# A nanobody against a Kingella S24 family peptidase

The starting design is a 114-residue nanobody that lies across strands and loops of its target, an S24 family peptidase from Kingella. All structures and binding effects here are computed, not measured.

Target sequence: MDIDDFVFIPYYNVSLSAGYGSWVDNEHPTHALAFRLDWLQMFVSSQIEHLSVVKVSGDSMTGVLENNDTILVDHTQTEPRDSIYAIRLGNDVFVKRIQRLTNTRLQIISANTNYPPFEIDLNSTDTDFTVIGKVVWLGRLL

Starting design: QVQLQESGGGLVQAGGSLRLSCAASGSDLPFISMGWYRQAPGKQREFVAISTSGRNRYAGSVKGRFTISRDNAKNTVYLQMNSLEPEDTAVYYCNVILKFDEYWGQGTQVTVSA

Backbone model:
Amino acid sequence: MDIDDFVFIPYYNVSLSAGYGSWVDNEHPTHALAFRLDWLQMFVSSQIEHLSVVKVSGDSMTGVLENNDTILVDHTQTEPRDSIYAIRLGNDVFVKRIQRLTNTRLQIISANTNYPPFEIDLNSTDTDFTVIGKVVWLGRLL
Amino acid sequence: QVQLQESGGGLVQAGGSLRLSCAASGSDLPFISMGWYRQAPGKQREFVAISTSGRNRYAGSVKGRFTISRDNAKNTVYLQMNSLEPEDTAVYYCNVILKFDEYWGQGTQVTVSA
């Protein structure tokens, strides 16, 4: 097995409380996960350059995603459907389940029932909401 | 790294129009979103408009008057501002998202005189 059969997907440093962005580059991955290229393309995504490895932070998805779980996010899948997504609300990034209620109304759902669901109306003018990508893989240390 | 160049700001009389542009460079990959925020003196930066995945969304105060558009081939987002009011006076900032990274422009001043 040759190391050239693998692709390395870097960890992105995502801070849910610090938000994103600056006028300067402030994100440098410190390590990566290696996946077999053919496996990743067959089962996860043919567009591997659009994948990110991210660590789950917080407890809002407890029961489905645990704090410190590792996930792959596919940034080509940003149209909200019935699945789990990384999303941005204002300055914060979250991982939530989205249920599509209508073409323009979404229910945003936490697996932890201590966090009540809420709706996003895509026609609404009040919400700074962006789908960052779809969660497509989970790795968990036990 | 990602660099943003805003242009198109200026002084205009109430009822007038301006078109802002923001060209993004430094990425071979398409941006998830490109959008506009604004900040008036002494106020918090507020959302104006955003373009994602073929959807455009607007703040209530600008809906119907402003139109966002983007040219993915040029990595450029535009804001057409019509029926400008003095309350639209602010520094307008371009915002783009690439994967989990958020980038902001330097801002362009828009001043709407009565």

Numbering is sequential along each chain. The binder's CDR3 sets F100 among target strand residues, including Y12, V54, V73 and I132. CDR1 rests against target E49, H50 and H75, while CDR2 and the framework reach the target loops around T78 and D128. All mutations are in the binder.

## 1. G54E and D101L

Problem: G54 has no stable contact, and D101 sits near the similarly charged target E27. In the computational model, do G54E and D101L tighten or loosen the complex?

Solution: They tighten it, giving the best design so far. L101 lies against target Y12 and E27. E54 replaces binder S53 in hydrogen-bonding to target T78, and bonds to the backbone of target E79 despite their like charges. Relieving repulsion at position 101 probably helps, though either mutation could contribute.

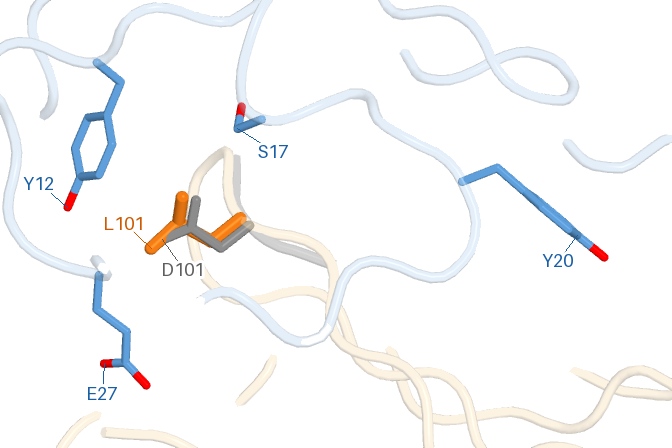
D101L is shown with the old side chain gray, the new one orange, and target Y12, S17, Y20 and E27 blue. The close-ups each come from a single predicted structure, whose polar contacts are dashed; the discussion ignores those that don't recur across predictions.

## 2. K99T and L101V

Problem: K99 touches target Y12, H50 and H75 and hydrogen-bonds to the target backbone at E49 and L51. L101 touches target Y12 and E27. Is the effect of K99T and L101V on predicted affinity positive, negative, or null?

Solution: Negative. T99 gains a hydrogen bond to target Y12 but loses the backbone bonds, and V101 reaches only target Y12. These side chains may be too short.

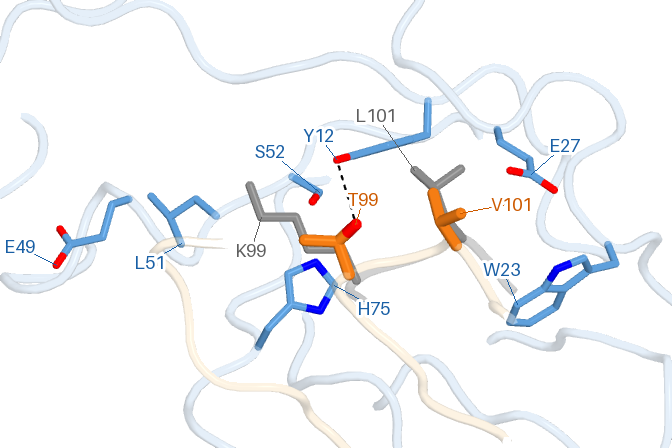
K99T and L101V appear with target Y12, E27, E49 and H75.

## 3. R57F and K99L

Problem: R57 hydrogen-bonds to the target backbone at L122, T127 and F129, as K99 does at E49 and L51. After R57F and K99L, how well is this nanobody expected to bind?

Solution: Probably less well. F57 rests on target L122, and L99 on target Y12 and H75. Neither side chain can donate a hydrogen bond, and packing apparently does not compensate.

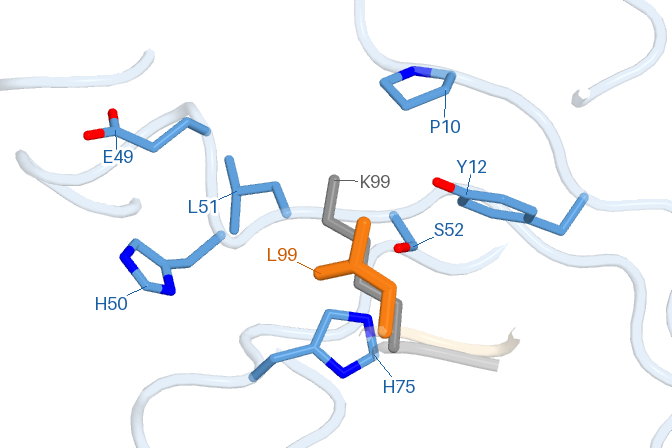
K99L appears with target Y12, E49, L51 and H75.

## 4. L29G and L101D

Problem: L29 touches target E49, and L101 meets target Y12 and E27. Do L29G and L101D weaken the modelled interaction?

Solution: Yes, they weaken it. The binder shifts, G29 holds no contact, and D101 meets target N26 instead. Lost packing and an acid restored near target E27 are plausible causes.

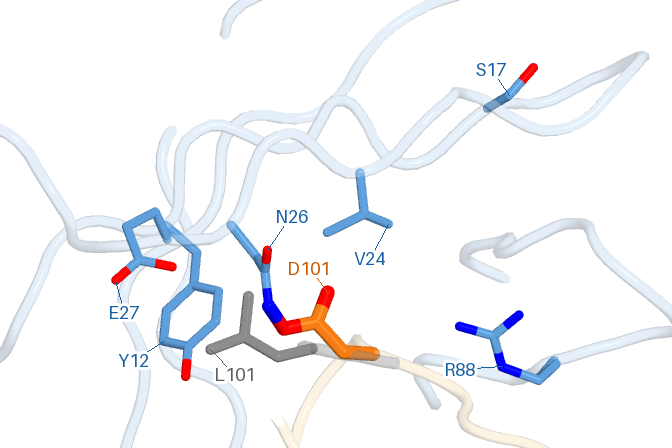
L101D appears with target Y12, N26 and E27.

## 5. S33K and R57M

Problem: S33 grazes target T130, while R57 bonds to the target backbone. Would S33K and R57M disrupt binding?

Solution: Yes, predicted binding suffers. K33 forms a salt bridge with target D128, and binder E54 with target R100, but M57 merely leans on target S124 and T125. The lost backbone bonds may outweigh the new charge pairs.

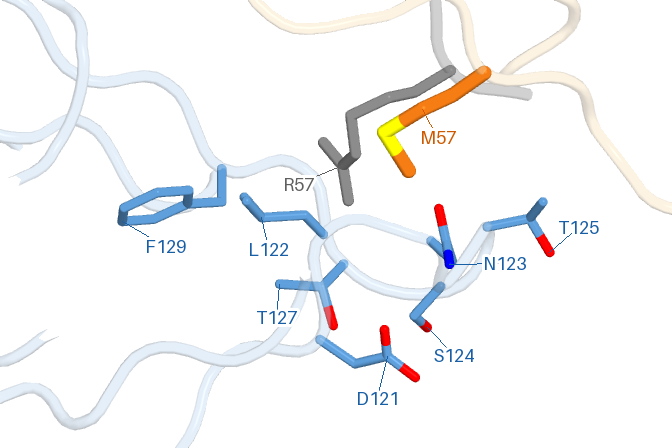
R57M appears with target L122, S124, T125 and T127.

## 6. S33G and I97W

Problem: S33 brushes target T130, and I97 rests against target R88. Does the S33G and I97W variant bind more tightly than the best design so far?

Solution: No, it is predicted to bind far less tightly. No reliable pose emerges, so contacts cannot explain why. Tryptophan may be too bulky, or glycine may make CDR1 too flexible.

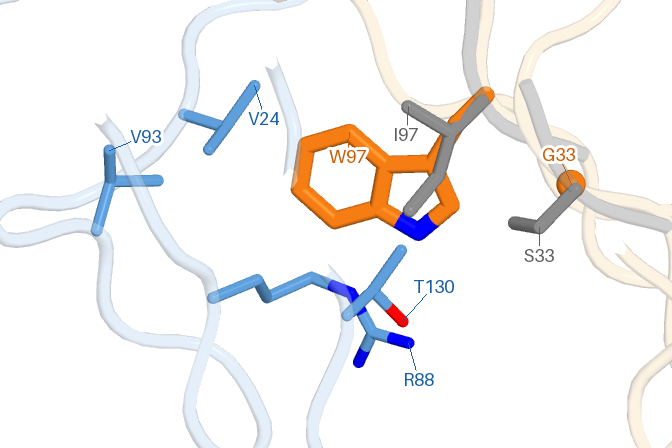
I97W and S33G appear with target V24, R88, V93 and T130.

## 7. R57L and K99W

Problem: R57 and K99 both hydrogen-bond to the target backbone. Do R57L and K99W tighten or loosen the modelled complex?

Solution: They loosen it. L57 makes only glancing contact, while W99 spreads over target Y12, H50, S52 and H75. Both give up their backbone bonds and CDR1 loses some packing, which the large ring seemingly cannot offset.

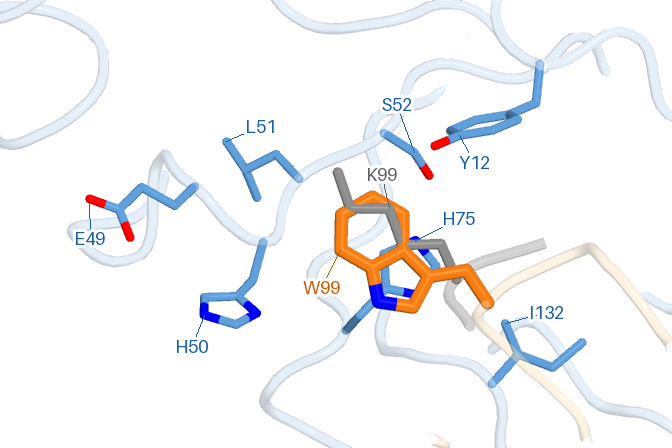
K99W appears with target Y12, H50, S52 and H75.

## 8. L29F and I50E

Problem: L29 touches target E49, and I50 just reaches target T130. Is the effect of L29F and I50E on computed affinity positive, negative, or null?

Solution: Strongly negative. F29 meets target E49 and H50, E50 still grazes target T130, and binder R57 loses its bond to target T127. These modest changes hardly explain the drop; an unpaired, partly buried glutamate might.

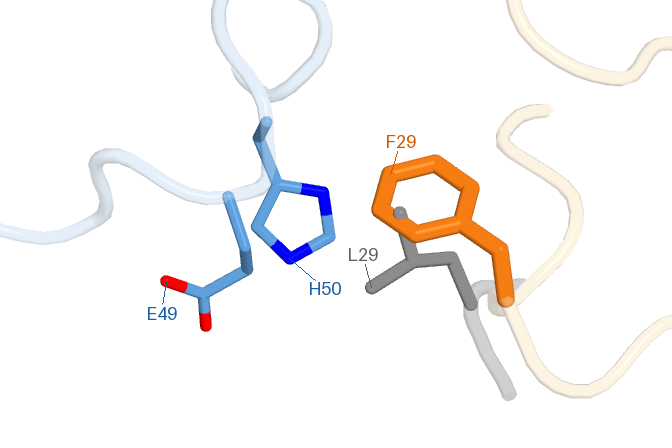
L29F appears with target E49 and H50.

## 9. K99M and L101N

Problem: K99 combines packing with bonds to the target backbone, and L101 touches target Y12 and E27. After K99M and L101N, how well is the nanobody predicted to bind?

Solution: Probably less well than before. M99 keeps the packing against target Y12, H50 and H75 but lacks the bonds, and N101 only skims the surface. Lysine's charged tip, leucine's nonpolar bulk, or both seem to matter.

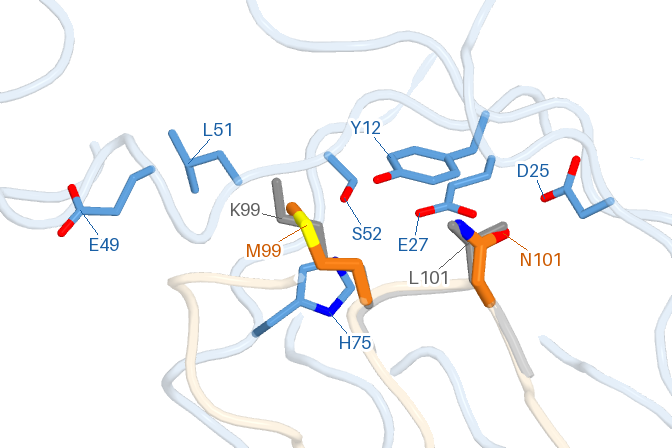
K99M and L101N appear with target Y12, E27, E49 and H75.

## 10. P30R and F100T

Problem: P30 touches target H50, and F100 fills a largely hydrophobic pocket including target Y12, V14, V54, V73 and I132. Do P30R and F100T weaken the predicted interaction?

Solution: Yes, greatly. R30 still meets target H50, but the binder shifts and T100 lies against target W23 instead. Emptying the pocket is the likeliest cause.

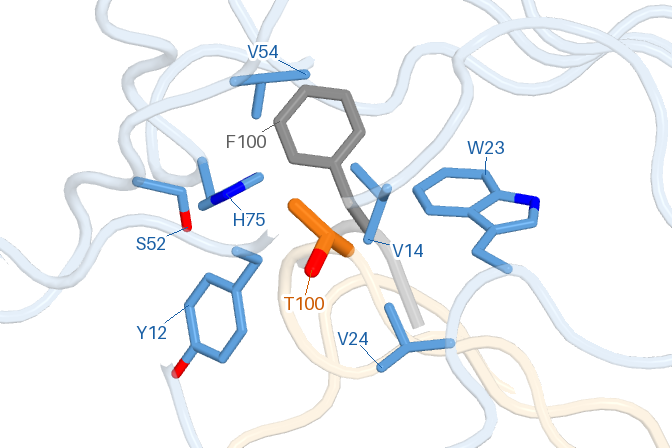
F100T appears with target Y12, V14, W23 and V54.

## 11. I97L and E102S

Problem: I97 leans on target R88, with which binder E102 forms a salt bridge. Would I97L and E102S disrupt binding?

Solution: No, they enhance predicted binding, and this becomes the best design so far. Both new residues touch the target only lightly. Elsewhere, binder F47 and Y58 engage target D126 and binder R55 bonds to target N123, while binder E54 leaves target T78. The benefit may come indirectly, from better seating.

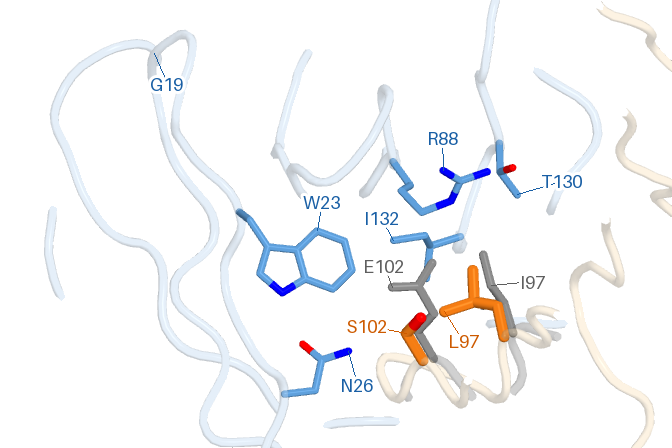
E102S and I97L appear with target W23, N26, R88 and T130.

## 12. F100S and L101W

Problem: F100 occupies the hydrophobic pocket, and L101 now touches target Y12, N26 and H28. Does the F100S and L101W variant bind more tightly than the best design so far?

Solution: No, far less tightly in the model, which finds no dependable pose. Like threonine, serine is probably too small and polar for the pocket, although W101 could also interfere.

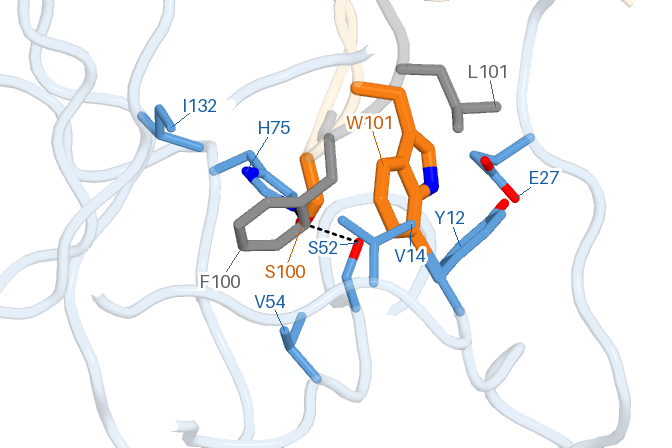
F100S and L101W appear with target Y12, V14, V54 and I132.

## 13. R55V and R57S

Problem: Both arginines touch target L122. R55 bonds to target N123 and sits near target R100, while R57 bonds to the backbone of target T127. Do R55V and R57S tighten or loosen the modelled complex?

Solution: They tighten it, making this the best design so far. V55 retains the packing against target L122, and S57 the backbone bond. Binder F47 and T52 gain contacts with target T127 and T130, respectively. The smaller residues plausibly preserve useful contacts while easing repulsion from target R100.

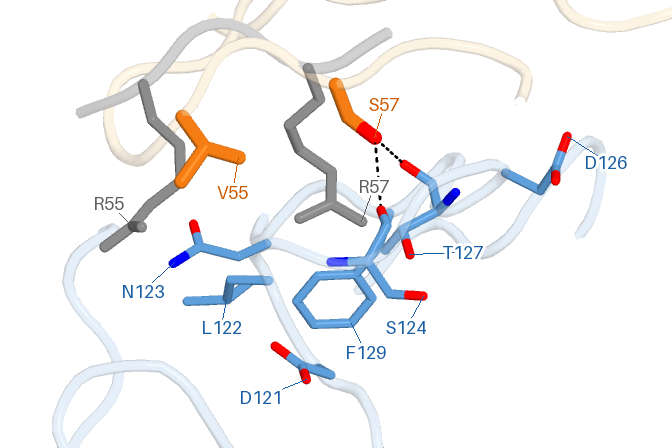
R57S and R55V appear with target L122, N123 and T127.

## 14. L97I and L101D

Problem: L97 skims target R88, T130 and I132, and L101 rests against target Y12, N26 and H28. Is the effect of L97I and L101D on predicted affinity positive, negative, or null?

Solution: Strongly negative. Both new residues make only faint contact, and binder S102 loses its backbone bond to target N26. Aspartate probably sacrifices packing while facing repulsion from target D25 and E27.

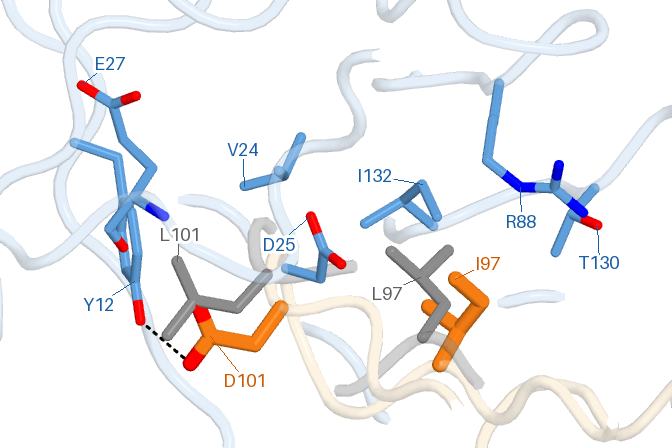
L101D and L97I appear with target Y12, D25, E27 and R88.

## 15. K99G and L101D

Problem: K99 bonds to the target backbone, and both it and L101 touch target Y12. After K99G and L101D, how well is the nanobody expected to bind?

Solution: Probably much less well. The model cannot place it reliably, so new contacts are unknown. Stripping the contacts on both sides of binder F100 may unseat CDR3.

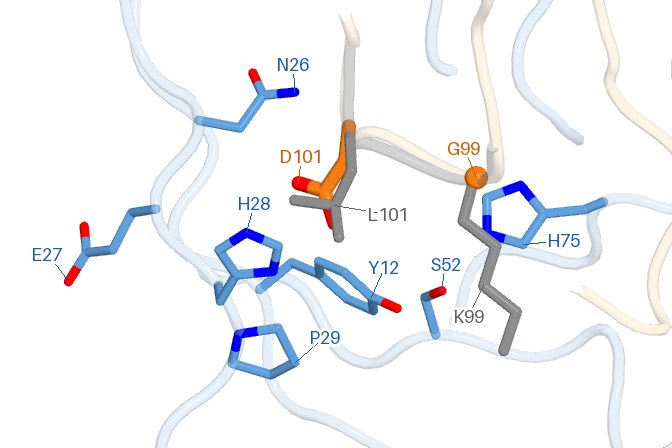
K99G and L101D are laid onto the earlier design's pose, with target Y12, N26, E27 and H75.

## 16. L97R and K99W

Problem: L97 grazes target R88, and K99 bonds to the target backbone at E49 and L51. Do L97R and K99W weaken the computed interaction?

Solution: Yes, severely. R97 gains a salt bridge with target D128 but presses against the positive target R88. W99 loses lysine's bonds, and CDR1 sheds packing contacts. Repulsion and crowding may both contribute.

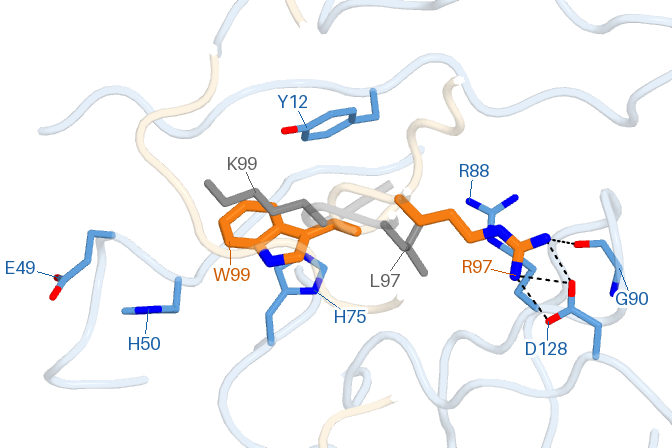
K99W and L97R appear with target H50, H75, R88 and D128.

## 17. E54I and K99N

Problem: E54 touches target E79 and P80 and forms a salt bridge with target R100. K99 reaches past target Y12, H50 and H75 to the target backbone. Would E54I and K99N disrupt binding?

Solution: Yes, modelled binding weakens. I54 trades the salt bridge for contact with target L122, and N99 retains only target H75. Lost polar interactions at either position could be responsible.

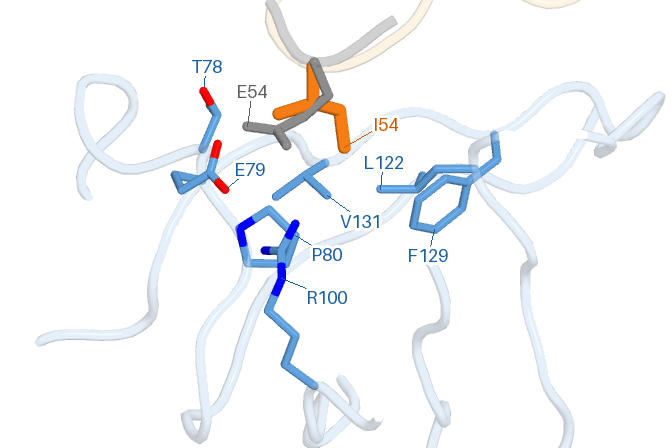
E54I appears with target E79, P80, R100 and L122.

## 18. L29P and T52A

Problem: L29 rests against target E49 and H50, and binder T52 against target T130. Does the L29P and T52A variant bind more tightly than the best design so far?

Solution: No, it is predicted to bind less tightly. Neither replacement keeps a stable contact, and binder S57 and K99 lose their bonds to target T127 and L51, respectively. The original packing may help align those bonds.

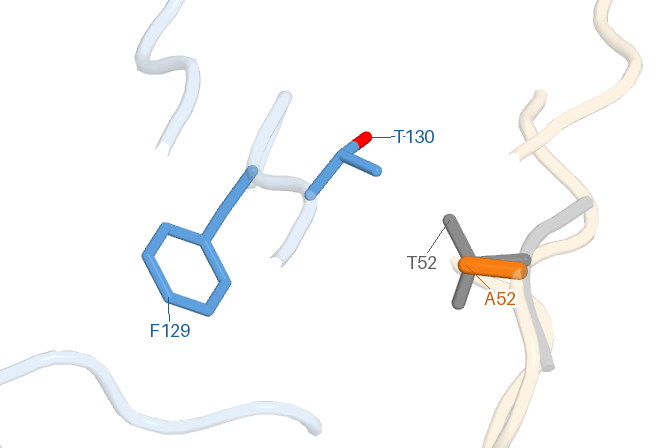
T52A appears with target F129 and T130.

## What the predictions favor

The best design overall is variant 13, carrying G54E, R55V, R57S, I97L, D101L and E102S. Its predicted binding is far better than the starting design's, and its interface is modelled with confidence.

Final design: QVQLQESGGGLVQAGGSLRLSCAASGSDLPFISMGWYRQAPGKQREFVAISTSEVNSYAGSVKGRFTISRDNAKNTVYLQMNSLEPEDTAVYYCNVLLKFLSYWGQGTQVTVSA

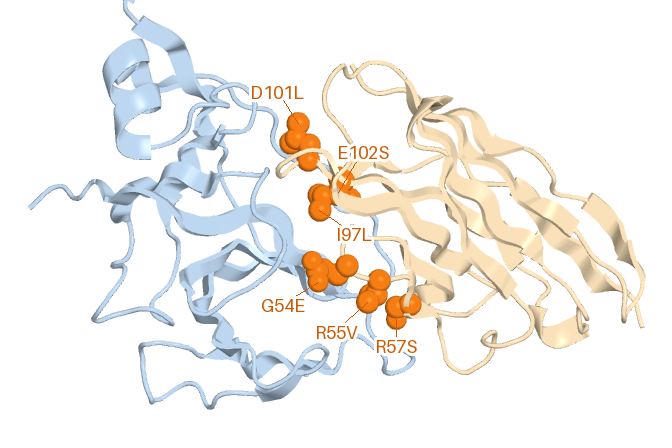
The final complex shows the target in pale blue and the binder in pale orange, with side chains that differ from the start as orange spheres.

Because mutations come in pairs, preferences at single positions are inferences. The predictions favor a CDR3 core with phenylalanine at 100 filling the hydrophobic pocket, lysine at 99 reaching the target backbone at E49 and L51, and leucine at 101 lying against target Y12.

In CDR2, they favor glutamate at 54 and a small nonpolar residue at 55 near target R100. Position 57 appears to need a hydrogen-bond donor for the backbone of target T127, and serine suffices. Binder L29, F47 and T52 add supporting packing, and leucine at 97 pairs well with serine at 102.

The predictions disfavor small polar residues at binder position 100, aspartate at 101, replacements for K99, tryptophan or arginine at 97, and possibly an acid at 50. Filling the pocket, keeping backbone hydrogen bonds and limiting charge repulsion appear to matter more here than adding salt bridges.